Mutational analysis of a nanobody modelled against the RecR Toprim domain

The target is the Toprim domain of recombination protein RecR from Methylorubrum extorquens.

Target sequence: TTLVVVEDVSDLWALERSGAVKARYHVLGGVLSALDGVRPEHLTIARLVERAGEPGVKEIILALNATVDGQTTAHYVTESIKPFGLTVTRLAHGVP

Starting nanobody, numbered sequentially along the chain: QVQLQESGGGLVQAGGSLRLSCAASGRTDSINIVGWFRQAPGTEREFVAAILWRDDSTYYADSVKGRFTISIDKAKNTVYLQMNSLKPEDTAVYYCAALARTDSGGGEDYWGQGTQVTVSS

All structures are computed, and every statement about binding is a prediction drawn from scoring a modelled interface, not a measurement.

1. The first design combines L52->I in CDR2 with A98->E and G106->L in CDR3. In the starting nanobody, which serves as the reference, L52 rests against target Y25, while A98 and G106 only graze target W13 and R17, respectively. Predicted affinity is essentially unchanged, and the reference stays. I52 keeps the Y25 contact, E98 remains peripheral and L106 has no lasting partner. Binder D55 gains a salt bridge to target R24, among other new contacts, without evident benefit.

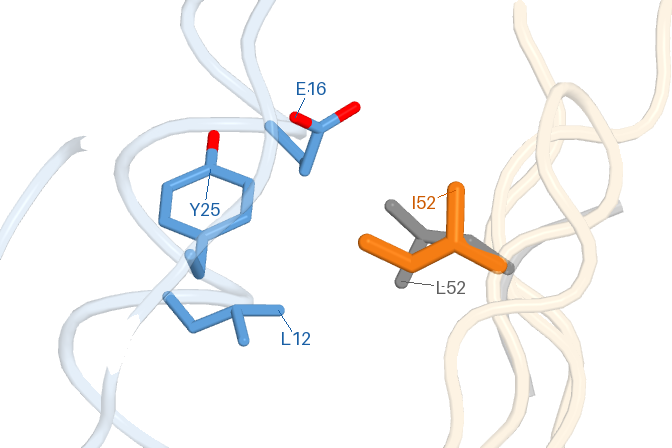
L52->I beside target L12, E16 and Y25, with the old side chain gray, the new one orange and target residues blue, as in all the close-ups. In every panel, a dashed line is a polar contact in that particular model; only those that persist from model to model count as bonds in the text.

2. I33->M in CDR1 is joined by L99->D and R101->E in CDR3. I33 and L99 both lie against target W13 and E16, L99 also reaches R17, and R101 hydrogen-bonds to the backbone of E16 and R17. The calculation strongly disfavors this design and yields no reliable binding mode. Two new carboxylates near target E16 may be repelled, although the three mutations cannot be separated.

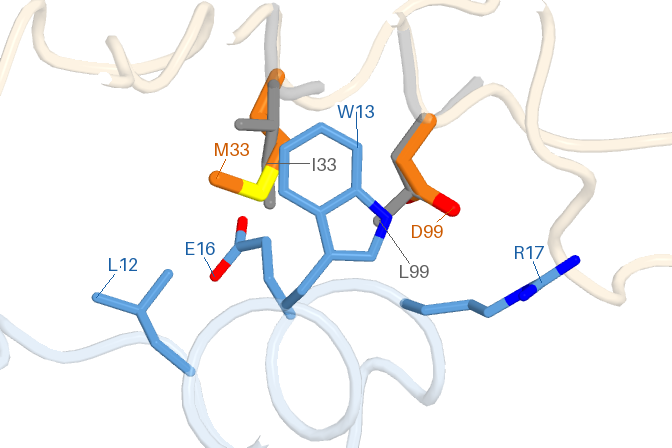
L99->D and I33->M with target L12, W13, E16 and R17.

3. Here I33->M accompanies R101->Y and D109->Q. Beyond the contacts of I33 and R101 just described, these touch on those of D109 in CDR3, which accepts a hydrogen bond from target W13 and forms a salt bridge with R17. Predicted affinity decreases sharply, and the nanobody cannot be placed with confidence. Neutral glutamine cannot form that salt bridge, which is one plausible cause among the three changes.

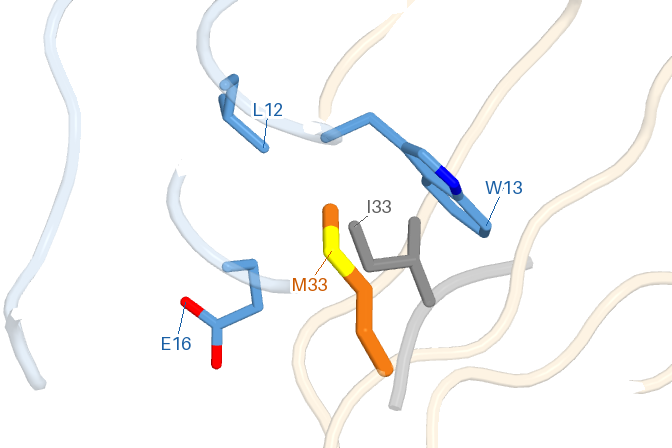
I33->M with target L12, W13 and E16.

4. G35->I, Y59->N and G107->D alter one position in each CDR. G35 lies at the edge of target W13, Y59 covers target V9, L12, Y25 and V27, and G107 makes a backbone-to-backbone hydrogen bond with target R17. The design is far inferior by the score, with no dependable complex. Asparagine offers little of tyrosine's nonpolar surface, and either glycine may occupy a site with no room for a side chain.

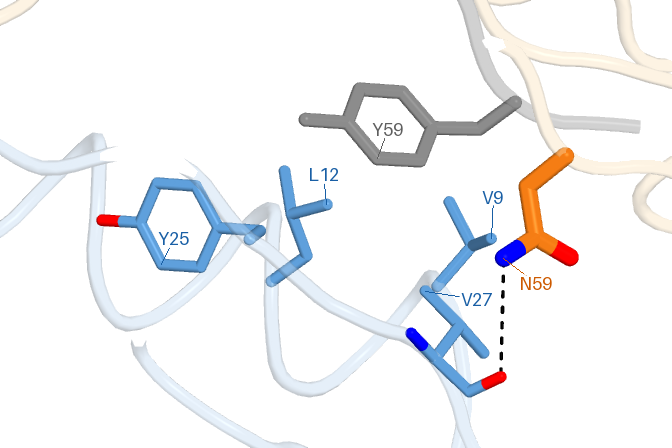
Y59->N with target V9, L12, Y25 and V27.

5. The single mutation D109->F replaces the aspartate that links target W13 and R17. It is strongly disfavored by the calculation, which finds no convincing pose. This time the loss can be assigned to one position. Phenylalanine can neither accept the indole hydrogen bond nor balance the arginine's charge, and its ring apparently offers no adequate substitute.

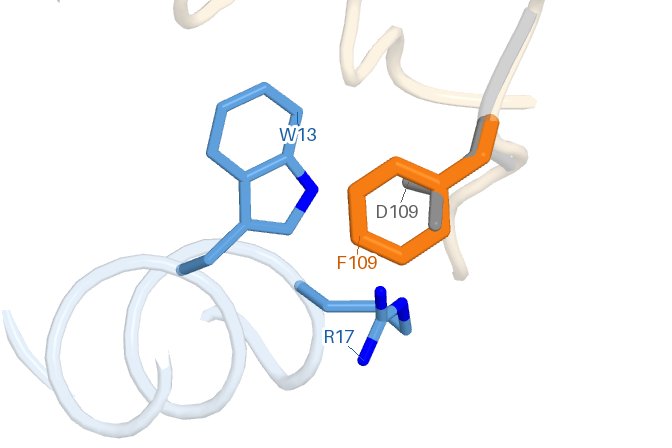
D109->F laid onto the earlier design's pose, with target W13 and R17.

6. L99->G removes the CDR3 side chain that lies across target W13, E16 and R17. Predicted affinity increases, and this design becomes the reference. G99 has only fleeting contact with W13 and R17, but CDR1 now engages R17: binder N32 and I33 both pack against it, and N32 hydrogen-bonds to its backbone. Some contacts disappear, including the hydrogen bond from binder R101 to the backbone of target E16. Removing the leucine probably lets CDR1 settle more closely on the target helix.

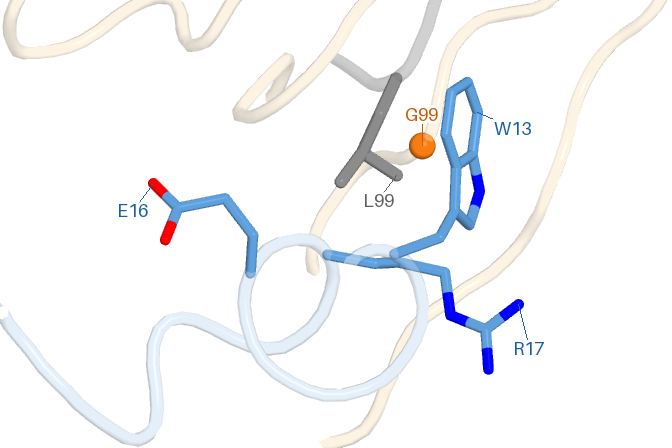
L99->G with target W13, E16 and R17.

7. Y59->R changes a CDR2 residue that, in the new reference, contacts target L12 and Y25 and hydrogen-bonds to the Y25 backbone. The score does not distinguish the two designs, so the mutation is not kept. R59 loses the packing against Y25 but retains the L12 contact and the hydrogen bond. A long side chain with a polar tip seems able to do much of tyrosine's work.

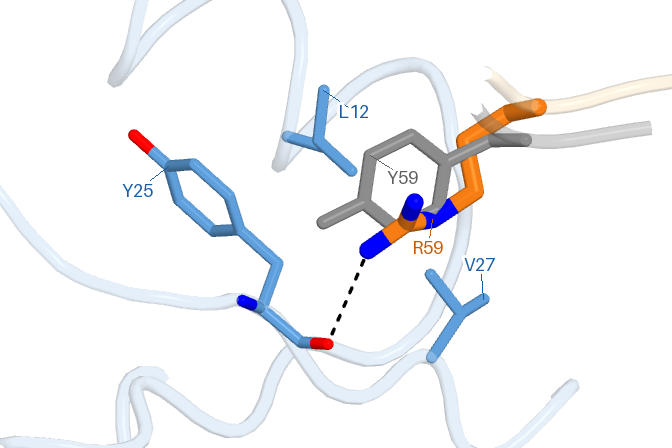
Y59->R with target L12, Y25 and V27.

8. A97->T enlarges a small residue at the base of CDR3 that sits against target W13. The calculation is indifferent to the change, and alanine stays. T97 meets the same tryptophan, and binder D109 now packs against it too. The hydroxyl finds no target partner, which may explain why nothing is gained.

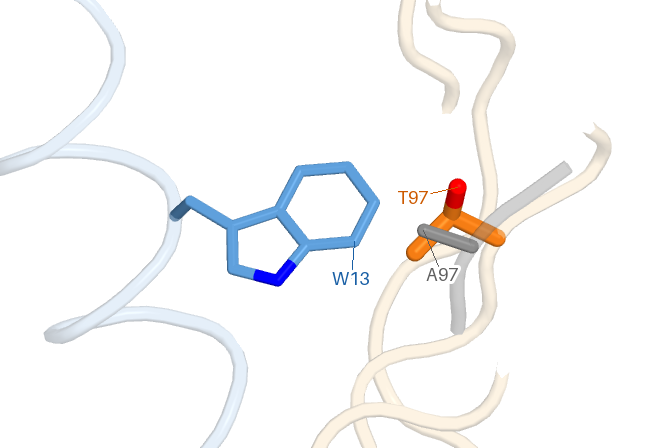
A97->T with target W13.

9. E108->K reverses the charge of a CDR3 residue that only brushes target R17. Predicted affinity holds steady, and the reference is retained. K108 is just as marginal to the interface. Although an acid near an arginine might look useful, the charge here appears to matter little without a close pairing.

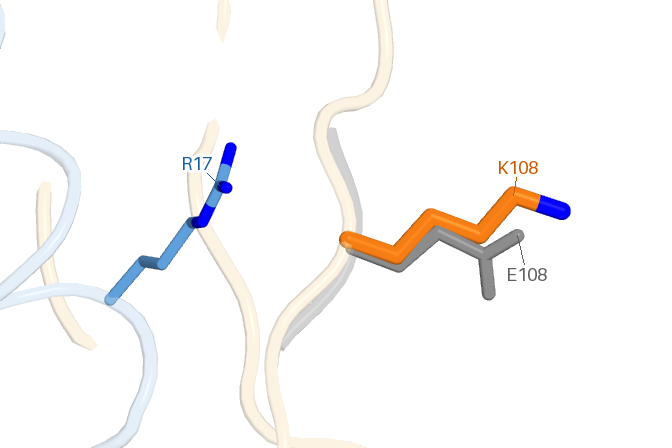
E108->K with target R17.

10. This design carries V34->I in CDR1, L52->R in CDR2 and A100->S in CDR3. L52 contacts target E16 and Y25, whereas V34 and A100 lie on the fringes of target W13 and R17. It is inferior by the score. I34 and S100 stay peripheral, while R52 forms a salt bridge with E16 and a hydrogen bond to the backbone of target A23. Binder R54 loses those very interactions, suggesting that the two arginines compete for one site, though the other mutations may contribute.

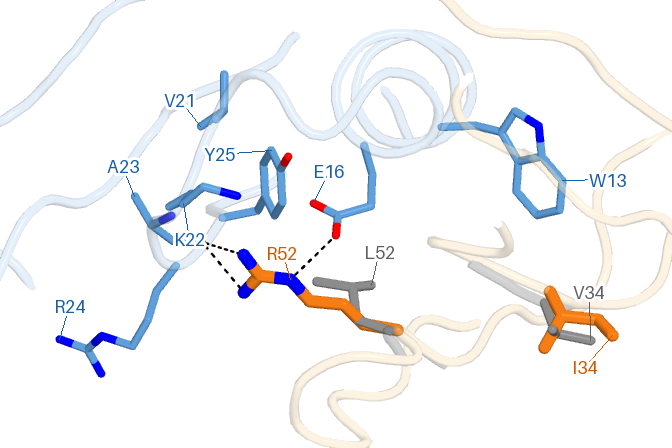
L52->R and V34->I with target W13, E16, V21, K22, A23, R24 and Y25.

11. A97->I places a larger, wholly nonpolar side chain where alanine meets target W13. The design is neither favored nor disfavored, and is not carried forward. I97 packs against W13, and binder D109 again adds contact with the ring. As with threonine, there seems to be room for a branched residue but no reward for it.

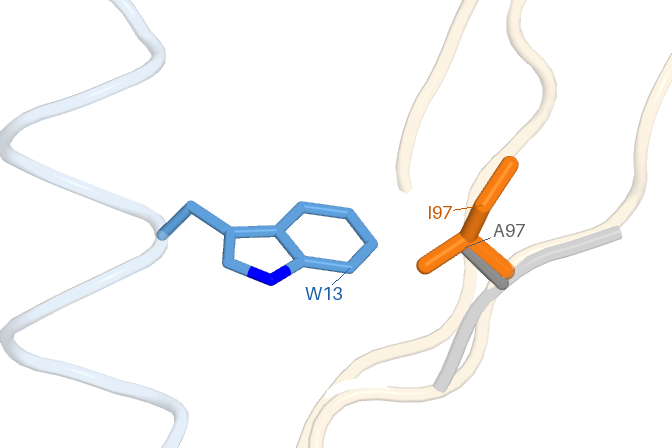
A97->I with target W13.

12. I33->M and D109->S are combined with G99->L, which restores the original leucine. In the reference, I33 spans target W13, E16 and R17, G99 scarcely reaches the helix, and D109 holds both W13 and R17. Predicted affinity decreases greatly. L99 regains its old contacts as binder N32 and M33 lose R17, with M33 now touching target L12. S109 keeps the hydrogen bond to W13 but not the salt bridge. A weaker hold on R17 from both loops is a likely explanation.

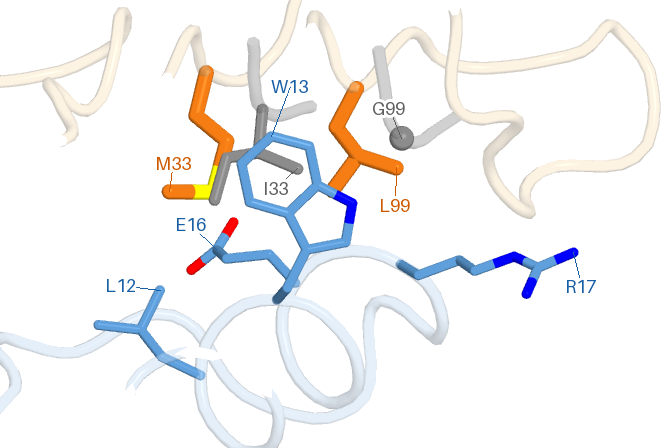
I33->M and G99->L with target L12, W13, E16 and R17.

13. A97->Y introduces an aromatic ring at the alanine facing target W13. The calculation disfavors it by a wide margin. Y97 does contact W13, as now does framework F47, but binder D109 loses its hydrogen bond to W13, and both D109 and I33 lose packing against R17. Since threonine and isoleucine are tolerated, tyrosine probably exceeds the available space and disturbs its neighbours.

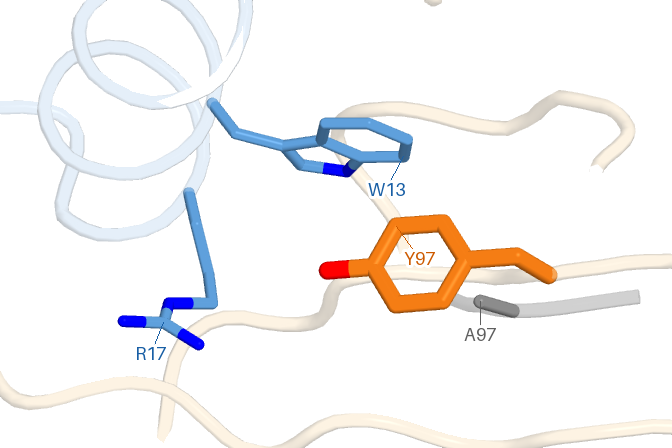
A97->Y with target W13 and R17.

14. N32->R, R54->Y and G99->V are tested together. N32 hydrogen-bonds to the backbone of target E16 and R17, and G99 has minimal contact. R54 in CDR2 pairs with E16, lies against target K22 and hydrogen-bonds to the A23 backbone. The design is disfavored by the calculation. Y54 keeps these partners with a hydrogen bond in place of the salt bridge, while R32 pairs with E16 and reaches target G19 and V21. V99 packs against W13 and R17, and binder I33 and D109 lose their packing on R17. Refilling position 99 or neutralizing position 54 could account for the decline.

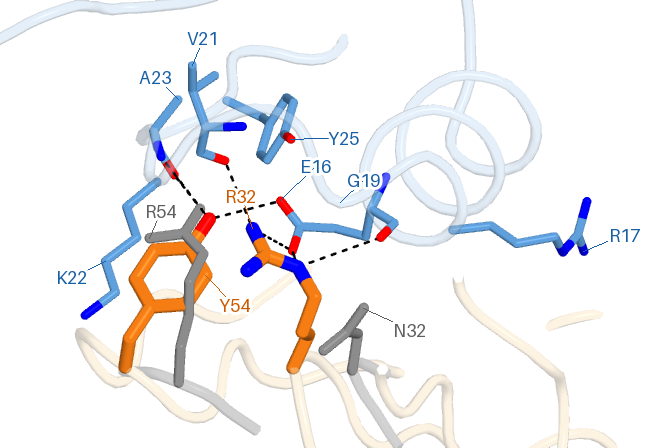
R54->Y and N32->R with target E16, R17, G19, V21, K22, A23 and Y25.

15. I33->M, A50->V and D109->E are conservative changes to three residues that touch target W13, with I33 also meeting E16 and R17 and D109 pairing with R17. By the score, the result is much inferior. All three replacements keep their partners, and E109 preserves both the hydrogen bond and the salt bridge. Binder N32 does lose R17, and R54 packs less against E16, but the contacts do not fully explain so large a drop. Added length or bulk around W13 may strain the fit.

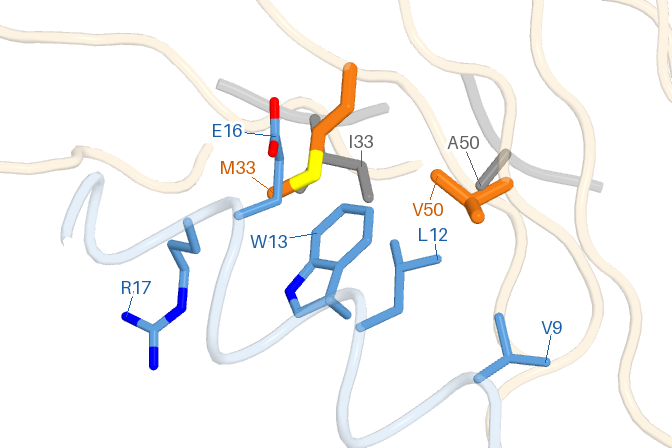
I33->M and A50->V with target V9, L12, W13, E16 and R17.

16. The next design contains I33->V, R54->P and G99->A. These alter the CDR1 contact with target W13, E16 and R17, the arginine bridging target E16, K22 and A23, and the glycine beside W13 and R17. Predicted affinity decreases. P54 makes no persistent contact, and A99 touches W13 and R17, while binder V33 and N32 no longer reach R17. The lost salt bridge is an obvious candidate, but a shorter residue 33 or even a methyl group at 99 may share the cost.

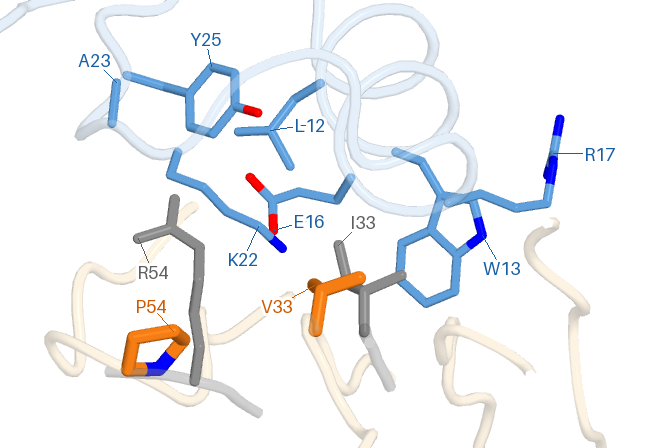
I33->V and R54->P with target L12, W13, E16, R17, K22, A23 and Y25.

17. N32->R is now made alone, replacing the asparagine that packs against target E16 and R17 and hydrogen-bonds to their backbone. The design is level with the reference by the score and is not adopted. R32 keeps the packing without the hydrogen bonds, so these appear dispensable. The decline in design 14 therefore more likely involves positions 54 or 99.

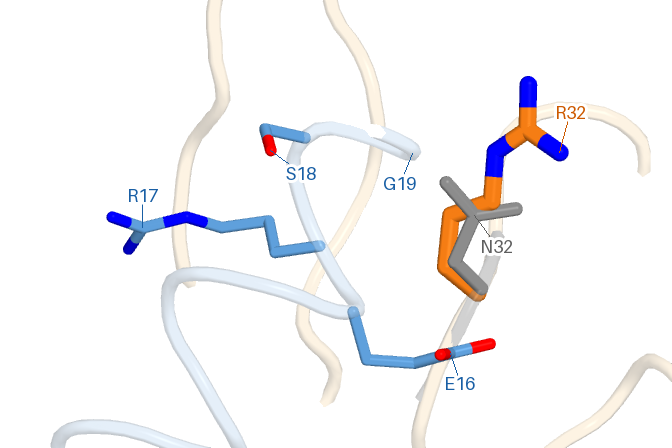
N32->R with target E16, R17, S18 and G19.

18. I33->L, L52->I and G105->T change one residue in each CDR. I33 lies against target W13, E16 and R17, L52 against E16 and Y25, and G105 just skims target S18. The calculation favors this design, which becomes the reference. L33 keeps all three partners, I52 retains only E16, and T105 has no stable target contact. The backbone of binder G106 gains a hydrogen bond to R17, and D109 packs against W13, while N32 and R54 each lose some packing. A better fit at 33 or a shift in CDR3 may be responsible, but no mutation is isolated.

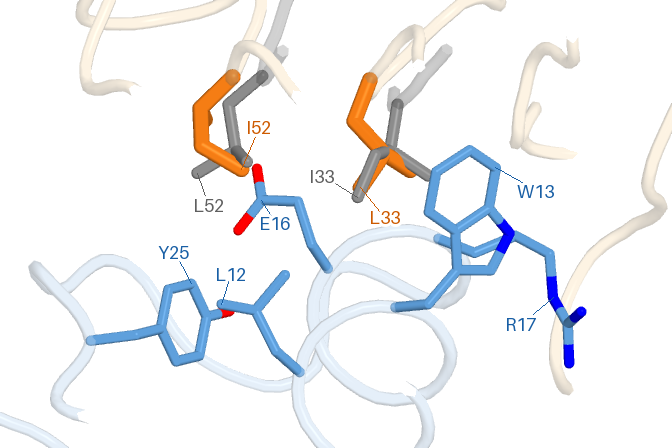
I33->L and L52->I with target L12, W13, E16, R17 and Y25.

19. G35->R in CDR1, S57->F in CDR2 and E108->K in CDR3 replace residues that make only glancing contact with target W13, R24 and R17, respectively. Predicted affinity decreases steeply, and no credible complex emerges. E108->K was neutral alone, which points toward the other two mutations. Design 4 also lost its pose with a large residue at 35, so crowding near W13 is plausible, although F57 cannot be excluded.

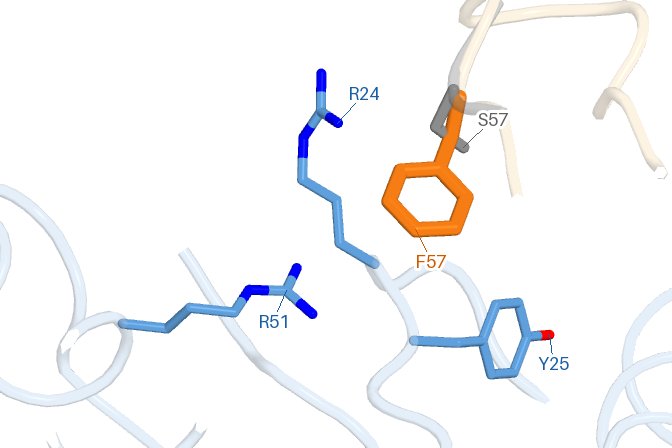
S57->F laid onto the earlier design's pose, with target R24, Y25 and R51.

The best design overall is design 18, which carries I33->L, L52->I, L99->G and G105->T. It is superior to the starting nanobody by the score, and its interface is predicted with moderate confidence.

Final sequence: QVQLQESGGGLVQAGGSLRLSCAASGRTDSINLVGWFRQAPGTEREFVAAIIWRDDSTYYADSVKGRFTISIDKAKNTVYLQMNSLKPEDTAVYYCAAGARTDSTGGEDYWGQGTQVTVSS

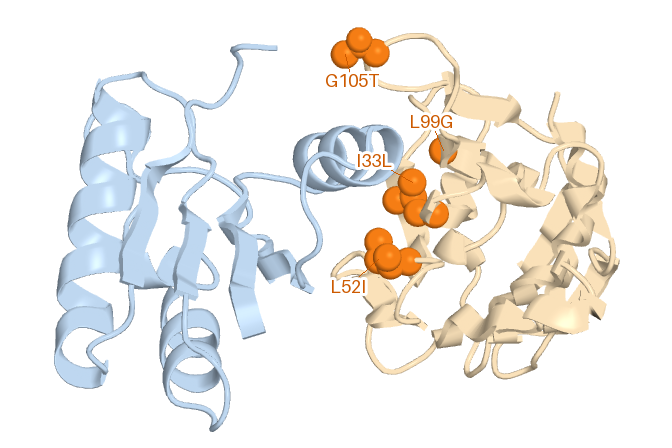
The whole final complex, with the target pale blue, the binder pale orange and the side chains that differ from the start shown as orange spheres.

The predictions favor a binder that fits closely around W13, E16 and R17 of the target helix. They favor aspartate at binder position 109, where it engages both W13 and R17. Every design that replaces it scores much lower, although only phenylalanine is tested alone. Target W13 is otherwise best met by nonpolar residues: leucine or isoleucine at 33, framework F37, and a small or medium side chain at 97. Glycine is preferred at 99, probably because it gives CDR1 access to R17.

On the other side of the interface, the predictions favor arginine at binder position 54 for target E16 and the A23 backbone, with an aliphatic neighbour at 52. Tyrosine or arginine at 59 suits target L12 and the Y25 backbone, and framework F47 covers target V9. Positions 32 and 108 tolerate the substitutions tested singly.

The clearest changes to avoid are aromatic residues at 97 and 109. Methionine at 33, large side chains at 35, a return of side chains at 99 and a competing arginine at 52 also accompany lower predicted affinity, though only in combination with other mutations. For this target, the calculation appears to reward room for the key contacts more than added bulk.